# Mutational analysis of a minibinder against an AbiEi antitoxin domain protein

The starting design was a 75-residue minibinder that set a short strand and two helices against its target, an AbiEi antitoxin C-terminal domain-containing protein from Actinomycetes. All structures and binding outcomes described here were computed, and none was measured.

Target sequence: METAGLAIATARHGVRQAILMGVGAARFLGAFPRAIGNTVIAVPAAGRHPVSVRAGTIHFAARDLDRMDAALETTELGHGLVTTPAQTLFDLLMRPAQGGEPEVAREAADNLLAQVDPGEFDGLMSSASRLNQSVRRAARVLAGAR

Starting design: SKTLVLDIEELAKLGTPEFFSDLYDLLVKPEEFFKDKKTFEKNMKKMLSHAKNKKDKKIAEKLLKEAFKSYMAAQ

Predicted starting complex, target first:
Amino acid sequence: METAGLAIATARHGVRQAILMGVGAARFLGAFPRAIGNTVIAVPAAGRHPVSVRAGTIHFAARDLDRMDAALETTELGHGLVTTPAQTLFDLLMRPAQGGEPEVAREAADNLLAQVDPGEFDGLMSSASRLNQSVRRAARVLAGAR
Amino acid sequence: SKTLVLDIEELAKLGTPEFFSDLYDLLVKPEEFFKDKKTFEKNMKKMLSHAKNKKDKKIAEKLLKEAFKSYMAAQ
């Protein structure tokens, strides 16, 4: 589901104009072992309604893509951008309900902690205009794990 | 806010980047892609021209025709 959504959006917008994020990125990164019915794709322009198909729903999030930490990944369907573990964790903690899977987001966030470089996460915190308690808590956990 | 009876994972395995771009347009504006039988057949023919091979083209044609039938029945 997540790789199909990324491949479709990447082909339409261009390789640097779509980024897999949120719970779908967490699953791609191995932080959630089960299939997810919701996929979130970051795009530069707002105004896209969610797309529902047999396997689930694709959500589009308007983001400043230049400010997101993402890596070019190879999938069975081609190349596409996926948020780094630090960016994925940050996004899940800031907006756990984005994409309609808040319980998945919580479990995936817990599992991502082992993959996240504390320095990269601190960099995302420093660049954000607003933070919440969940992000601050995760930063303390990451700092304590050193 | 309409659920398409469409297996996008199966379709995504069958095509090229051009096929994926047309699939995106279908997903975002199904009312335009599936406007009527004549429009659907034109749009499907264009999309299928980007399929990787003849076998995949036939599978994609079946999936798209099933989606069209289901979409029109729900209207």

Binder residues L4 and L6 formed backbone hydrogen bonds with target S52 and R54. The binder's first helix lay near the target's N-terminus, and its second ran along the target helix bearing I8, R12 and H13. Each round mutated the parent sequence, meaning the best design so far. Residues below belong to the binder unless assigned to the target.

## Round 1: L27F and V28A

In the second helix, L27 rested against target I8 and V51, while V28 grazed target R48 and V51. The L27F/V28A variant was predicted to be a far weaker binder than the parent sequence. No reliable pose emerged. Phenylalanine may have been too bulky here, although its effect could not be separated from that of V28A.

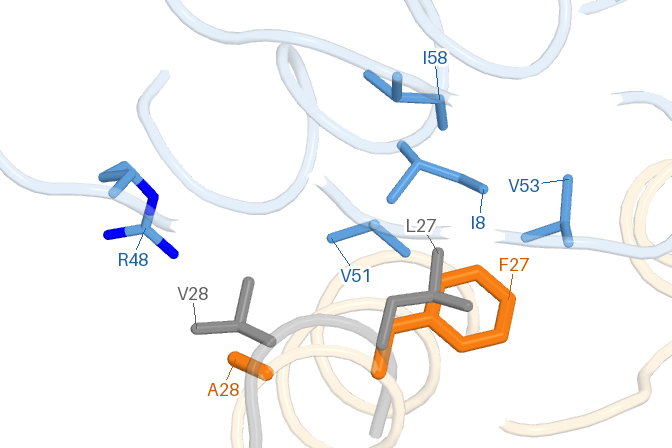
L27F and V28A near target I8, R48 and V51, with old side chains in gray, new ones in orange and target residues in blue. Only one of the repeated predictions is pictured each time, with dashes for its possible hydrogen bonds; only those that persist from model to model count as bonds in the text.

## Round 2: Y24V and L27M

Y24, a helical turn from L27, contacted target I8, A9, R12, H13 and F60 and hydrogen-bonded to target H13 and R48. In simulations of the complex, the Y24V/L27M variant was predicted to bind far less favorably than the parent sequence. Its placement was uncertain. Valine has neither the reach nor the hydroxyl of tyrosine, which probably contributed.

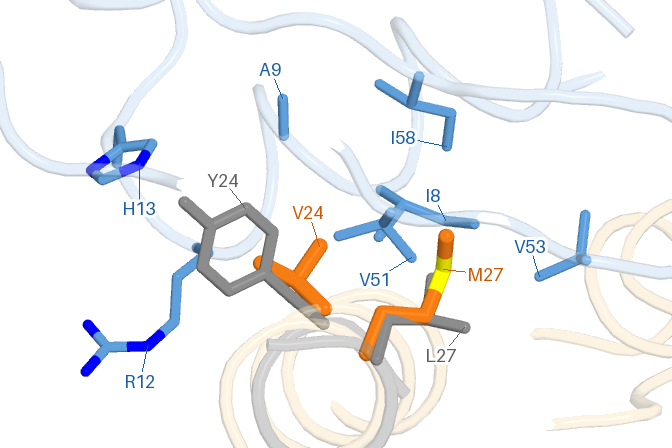
Y24V and L27M, overlaid on the parent pose, near target I8, R12, H13 and V51.

## Round 3: I8T and Y24I

Binder I8, in the first helix, touched target M1, I8 and V53, while Y24 lay along the target helix. Introducing I8T and Y24I was predicted to weaken binding. The variant could not be placed with confidence. A more polar position 8 and the missing ring could each have eroded the hydrophobic interface.

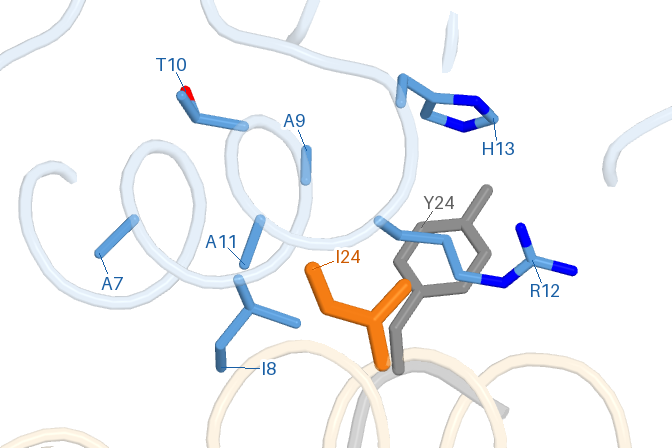
Y24I, overlaid on the parent pose, beside target I8, A9, R12 and H13.

## Round 4: V5A and D25Q

The loop residue V5 only brushed target R54, whereas D25 formed a salt bridge with target R12. The expected effect of V5A with D25Q was neither stronger nor weaker binding, and the parent sequence was retained. Q25 scarcely reached target R12, and S21 lost contact with that arginine. The salt bridge therefore seemed dispensable, at least in this combination.

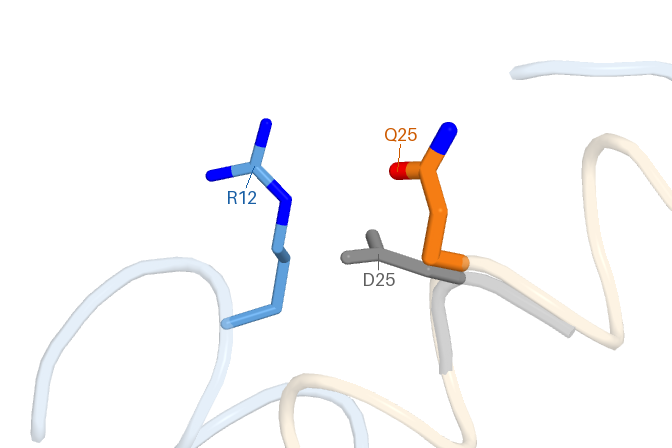
D25Q beside target R12.

## Round 5: A12G and Y24E

A12G removed a methyl group lying against target A4, and Y24E replaced the ring beside target H13 with a carboxylate. The computed outcome was a large decline in binding, with no dependable pose. Glycine may have loosened the first helix, and glutamate probably suited the partly hydrophobic site poorly despite the nearby target arginines.

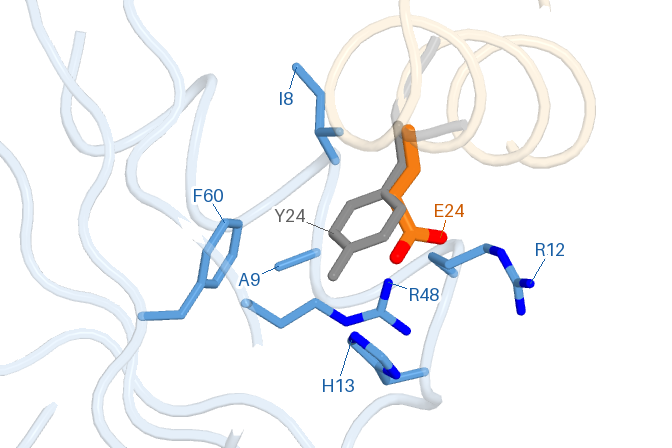
Y24E, overlaid on the parent pose, among target R12, H13, R48 and F60.

## Round 6: L6F and S21D

L6 bonded through its backbone to target R54, and S21 leaned against target R12. As modelled, the L6F/S21D variant was a far weaker binder than the parent sequence. No convincing complex was available to explain this. Any attraction between aspartate and target R12 was apparently insufficient, and the larger residue at position 6 may have distorted the loop.

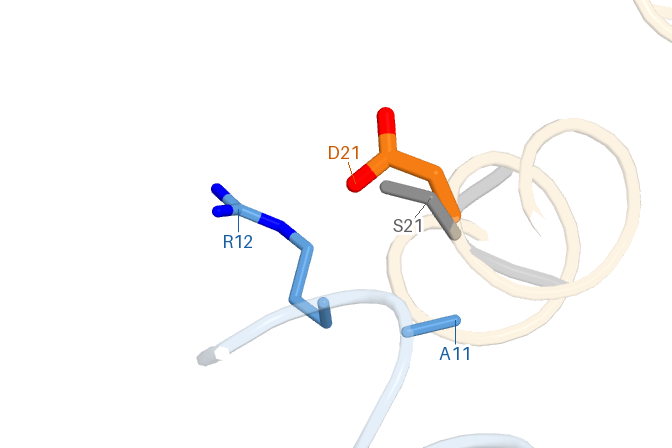
S21D, overlaid on the parent pose, near target A11 and R12.

## Round 7: L6W and D25Y

Aromatic residues replaced L6, the backbone partner of target R54, and D25, the charged partner of target R12. Simulations predicted that this variant would bind far less favorably than the parent sequence. It had no well-defined pose. Since round 4 had tolerated losing the salt bridge, added bulk at either position was the likelier cause.

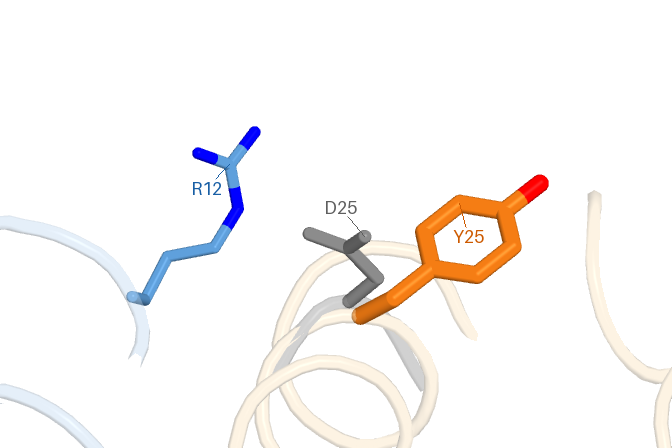
D25Y, overlaid on the parent pose, beside target R12.

## Round 8: V5E

V5 made only glancing contact with target R54. Introducing V5E alone was predicted to improve binding, and the variant became the parent sequence. E5 also barely reached the arginine in this structure, so direct contacts did not explain the gain. Charge attraction was plausible, and later models showed a salt bridge between the two.

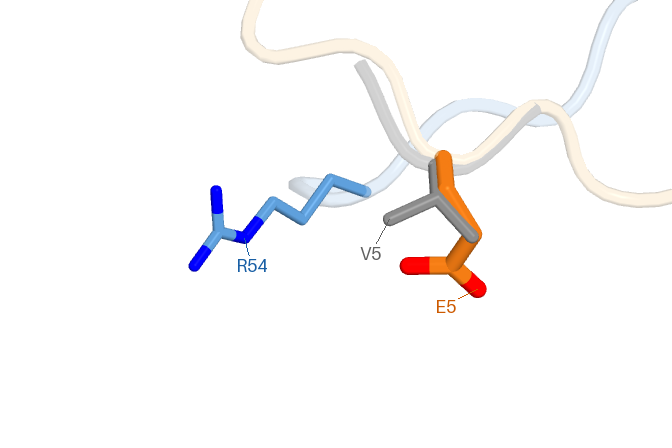
V5E beside target R54.

## Round 9: E9D and A12V

In the first helix, E9 touched target M1 and hydrogen-bonded to its backbone, while A12 now lay against target L77. The predicted effect of E9D with A12V was much stronger binding, and both were carried forward. D9 kept the hydrogen bond, V12 reached target A4, I8 and L77, and F20 regained contact with target I8. Valine probably filled hydrophobic space that alanine left open, although neither mutation was tested alone.

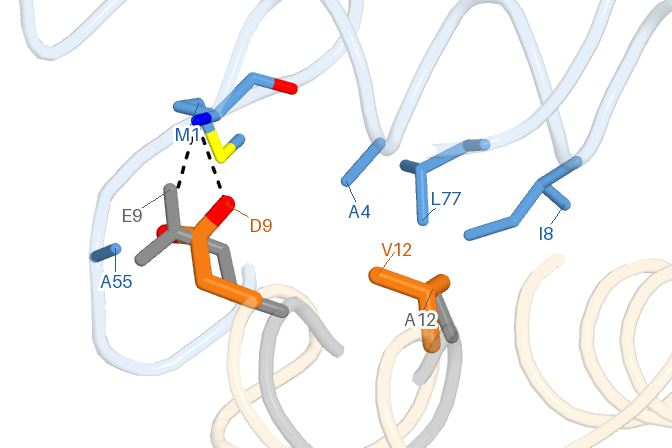
E9D and A12V near target M1, A4, I8 and L77.

## Round 10: L4Y and L6M

L4Y and L6M changed the two leucines whose backbones paired with target S52 and R54. The modelled outcome was a decline in binding. Neither new residue held a steady contact, T3 left the target strand, and E5 lost its salt bridge to target R54. New contacts from binder I8 and L27 apparently could not offset the detached strand.

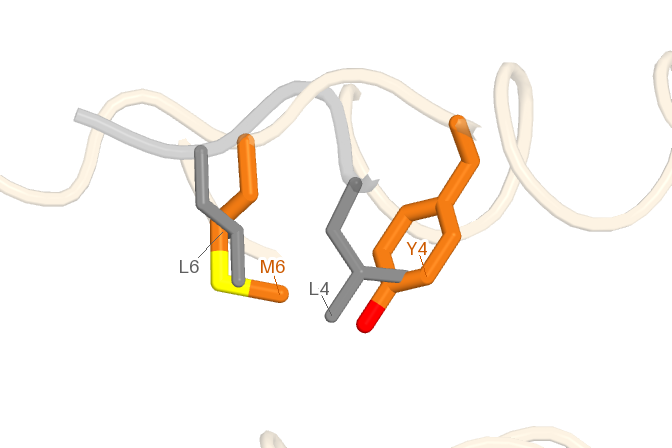
L4Y and L6M, with the parent binder overlaid on the variant's pose.

## Round 11: L6I and P17E

L6 paired with target R54, and P17, early in the second helix, skimmed target A11. The L6I/P17E variant was computed to be a far weaker binder than the parent sequence. It adopted a different pose, in which E17 formed salt bridges with target R12 and R48 while I6 had no stable partner. The new ion pairs seemingly did not compensate for leaving the original arrangement.

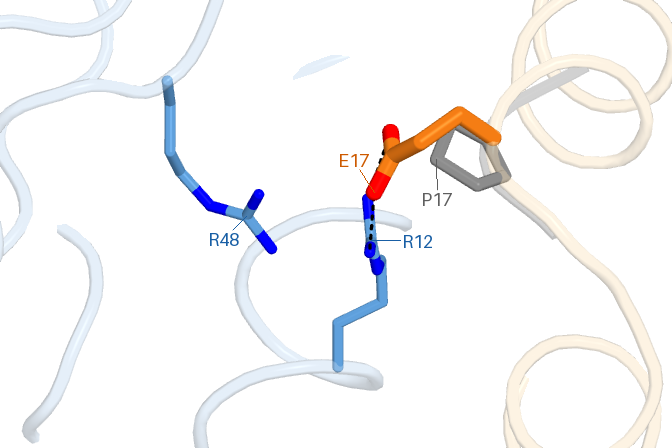
P17E near target R12 and R48, with the parent binder overlaid on the variant's pose.

## Round 12: L4R and V12A

L4 paired with target S52 and R54, and V12 sat against target A4, I8 and L77. From simulations of the complex, the L4R/V12A variant was expected to bind far less favorably than the parent sequence. R4 preserved the backbone bonds, but A12 reached only target L77 and the E5 salt bridge disappeared. This was consistent with a role for valine in round 9, although arginine may have carried its own cost.

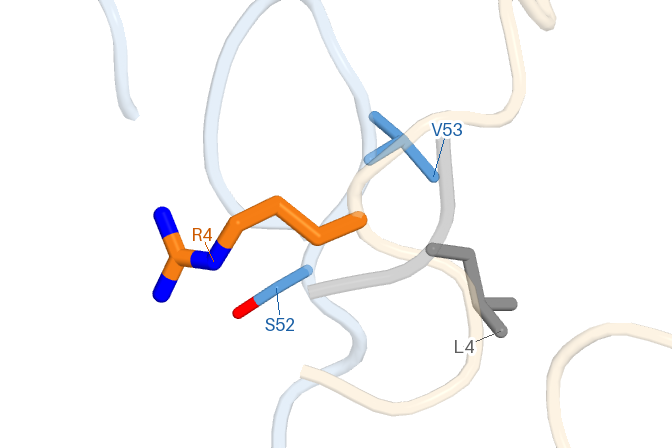
L4R beside target S52 and V53.

## Round 13: F20Y and L23K

In the second helix, F20 covered target A7, I8 and A11, and L23 also met target I8. Introducing F20Y and L23K was predicted to weaken binding greatly. No trustworthy pose was found. Both mutations brought polar groups to a nonpolar patch, where burying a lysine charge would probably be especially costly.

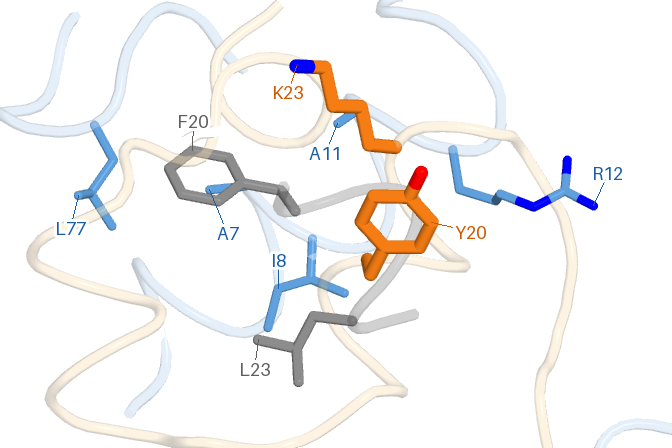
F20Y and L23K, overlaid on the parent pose, near target A7, I8 and A11.

## Round 14: E5I and L6W

E5 engaged target R54 through a salt bridge, and L6 did so through its backbone. The expected effect of E5I with L6W was much weaker binding, and the pose was unresolved. Every variant replacing L6 had fared worse, suggesting that leucine helped shape this loop, though it was never mutated alone.

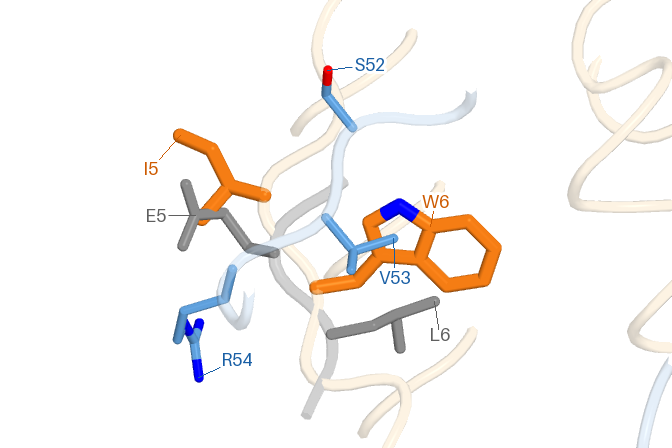
E5I and L6W near target S52, V53 and R54.

## Round 15: L4Q and F20A

L4Q altered the strand opposite target S52, and F20A removed the ring covering target A7, I8 and A11. The computed outcome was essentially unchanged binding, so the parent sequence stayed. Q4 kept the backbone bonds and pressed against target S52, A20 still touched target I8, and K13 reached target L77, while the E5 salt bridge was lost. The ring appeared nonessential, although the new contacts may have masked its loss.

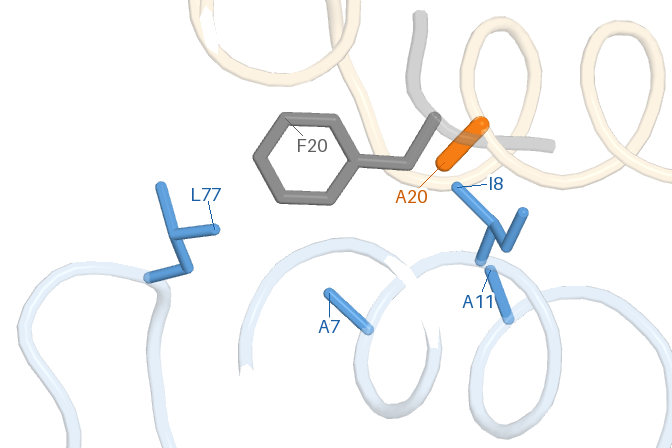
F20A near target A7, I8, A11 and L77.

## Round 16: D25S

D25 lay against target R12 and paired with its charge. The D25S variant was predicted to be a weaker binder than the parent sequence. S25 made no lasting contact, and S21 also lost touch with target R12. Charge alone seemed an incomplete explanation given round 4, where the longer glutamine kept a marginal contact, V5A was present and the parent differed.

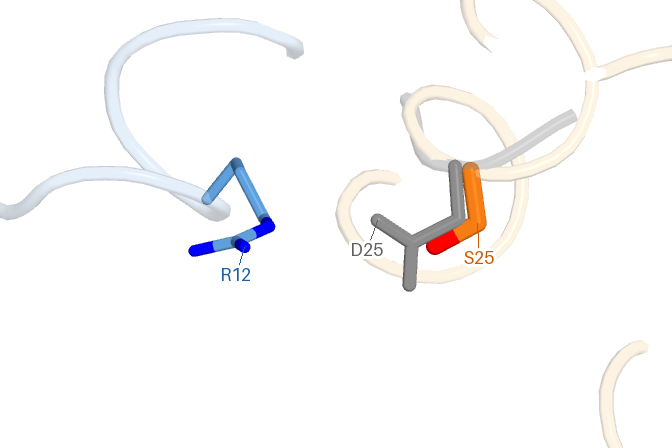
D25S beside target R12.

## Round 17: K2I and F20L

K2, at the start of the strand, hardly met target S52, while F20 covered target A7, I8 and A11. In simulations, the K2I/F20L variant was predicted to bind more favorably, and it became the parent sequence. I2 formed backbone hydrogen bonds with target P50 and S52, S1 met target P50, and L4 reached target V51 while losing its bond to target R54. L20 retained the ring's partners. Isoleucine's preference for strands may have extended the pairing, but the two contributions were not separated.

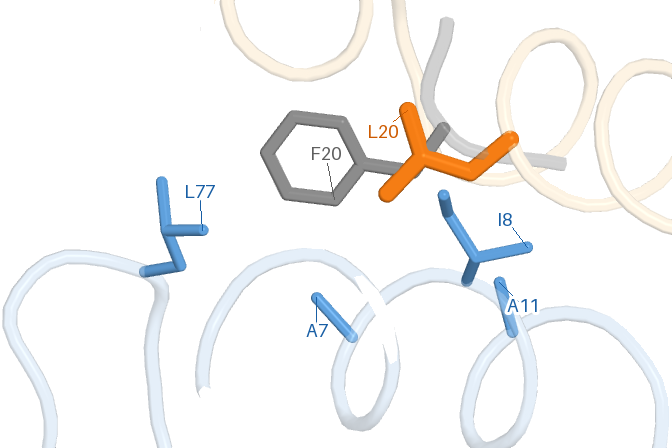
F20L near target A7, I8, A11 and L77.

## Round 18: I8V and Y24W

Binder I8 now contacted target M1, A4, I8, V53 and I58, and Y24 still hydrogen-bonded to target H13. Introducing I8V and Y24W was predicted to weaken binding. V8 reached only target V53, W24 kept broad contact but lost the hydrogen bond, and the backbone pairing of I2 disappeared. Any of these losses could have contributed.

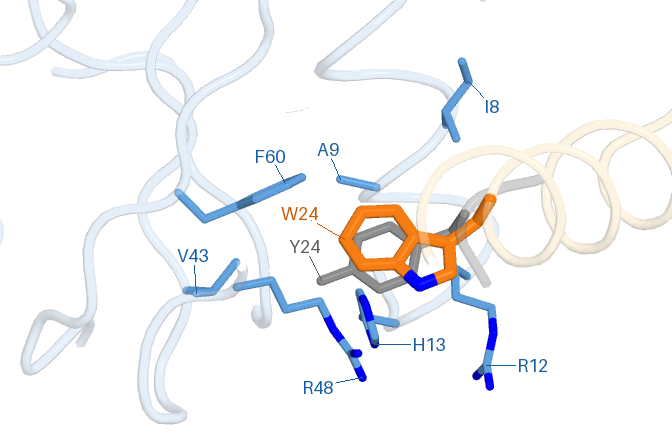
Y24W among target I8, R12, H13, R48 and F60.

## The resulting design and the target's preferences

The best design came from round 17 and carried K2I, V5E, E9D, A12V and F20L. It had a confidently modelled interface and was predicted to bind far better than the starting design.

Final sequence: SITLELDIDELVKLGTPEFLSDLYDLLVKPEEFFKDKKTFEKNMKKMLSHAKNKKDKKIAEKLLKEAFKSYMAAQ

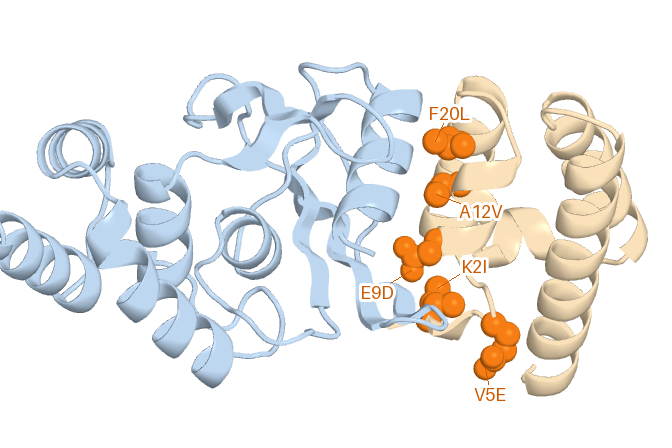
The final complex, with the target in pale blue, the binder in pale orange and side chains differing from the start as orange spheres.

The predictions favored a binder whose backbone paired with target P50, S52 and R54 through positions 2, 4 and 6, with a strand-forming isoleucine at 2, glutamate at 5 and leucine at 6. They also favored aliphatic side chains around target I8, supplied by binder I8, V12, L20, L23 and L27, with no need for a ring at 20. Tyrosine at 24 combined broad packing with a hydrogen bond to target H13, while aspartates at 9 and 25 engaged the backbone of target M1 and the charge of target R12.

The predictions disfavored replacing L6 or Y24, shrinking positions 8 or 12, placing serine at 25, and bringing charge to 23 or an aromatic ring to 27. Apart from the single mutations at 5 and 25, these preferences were inferred from paired changes.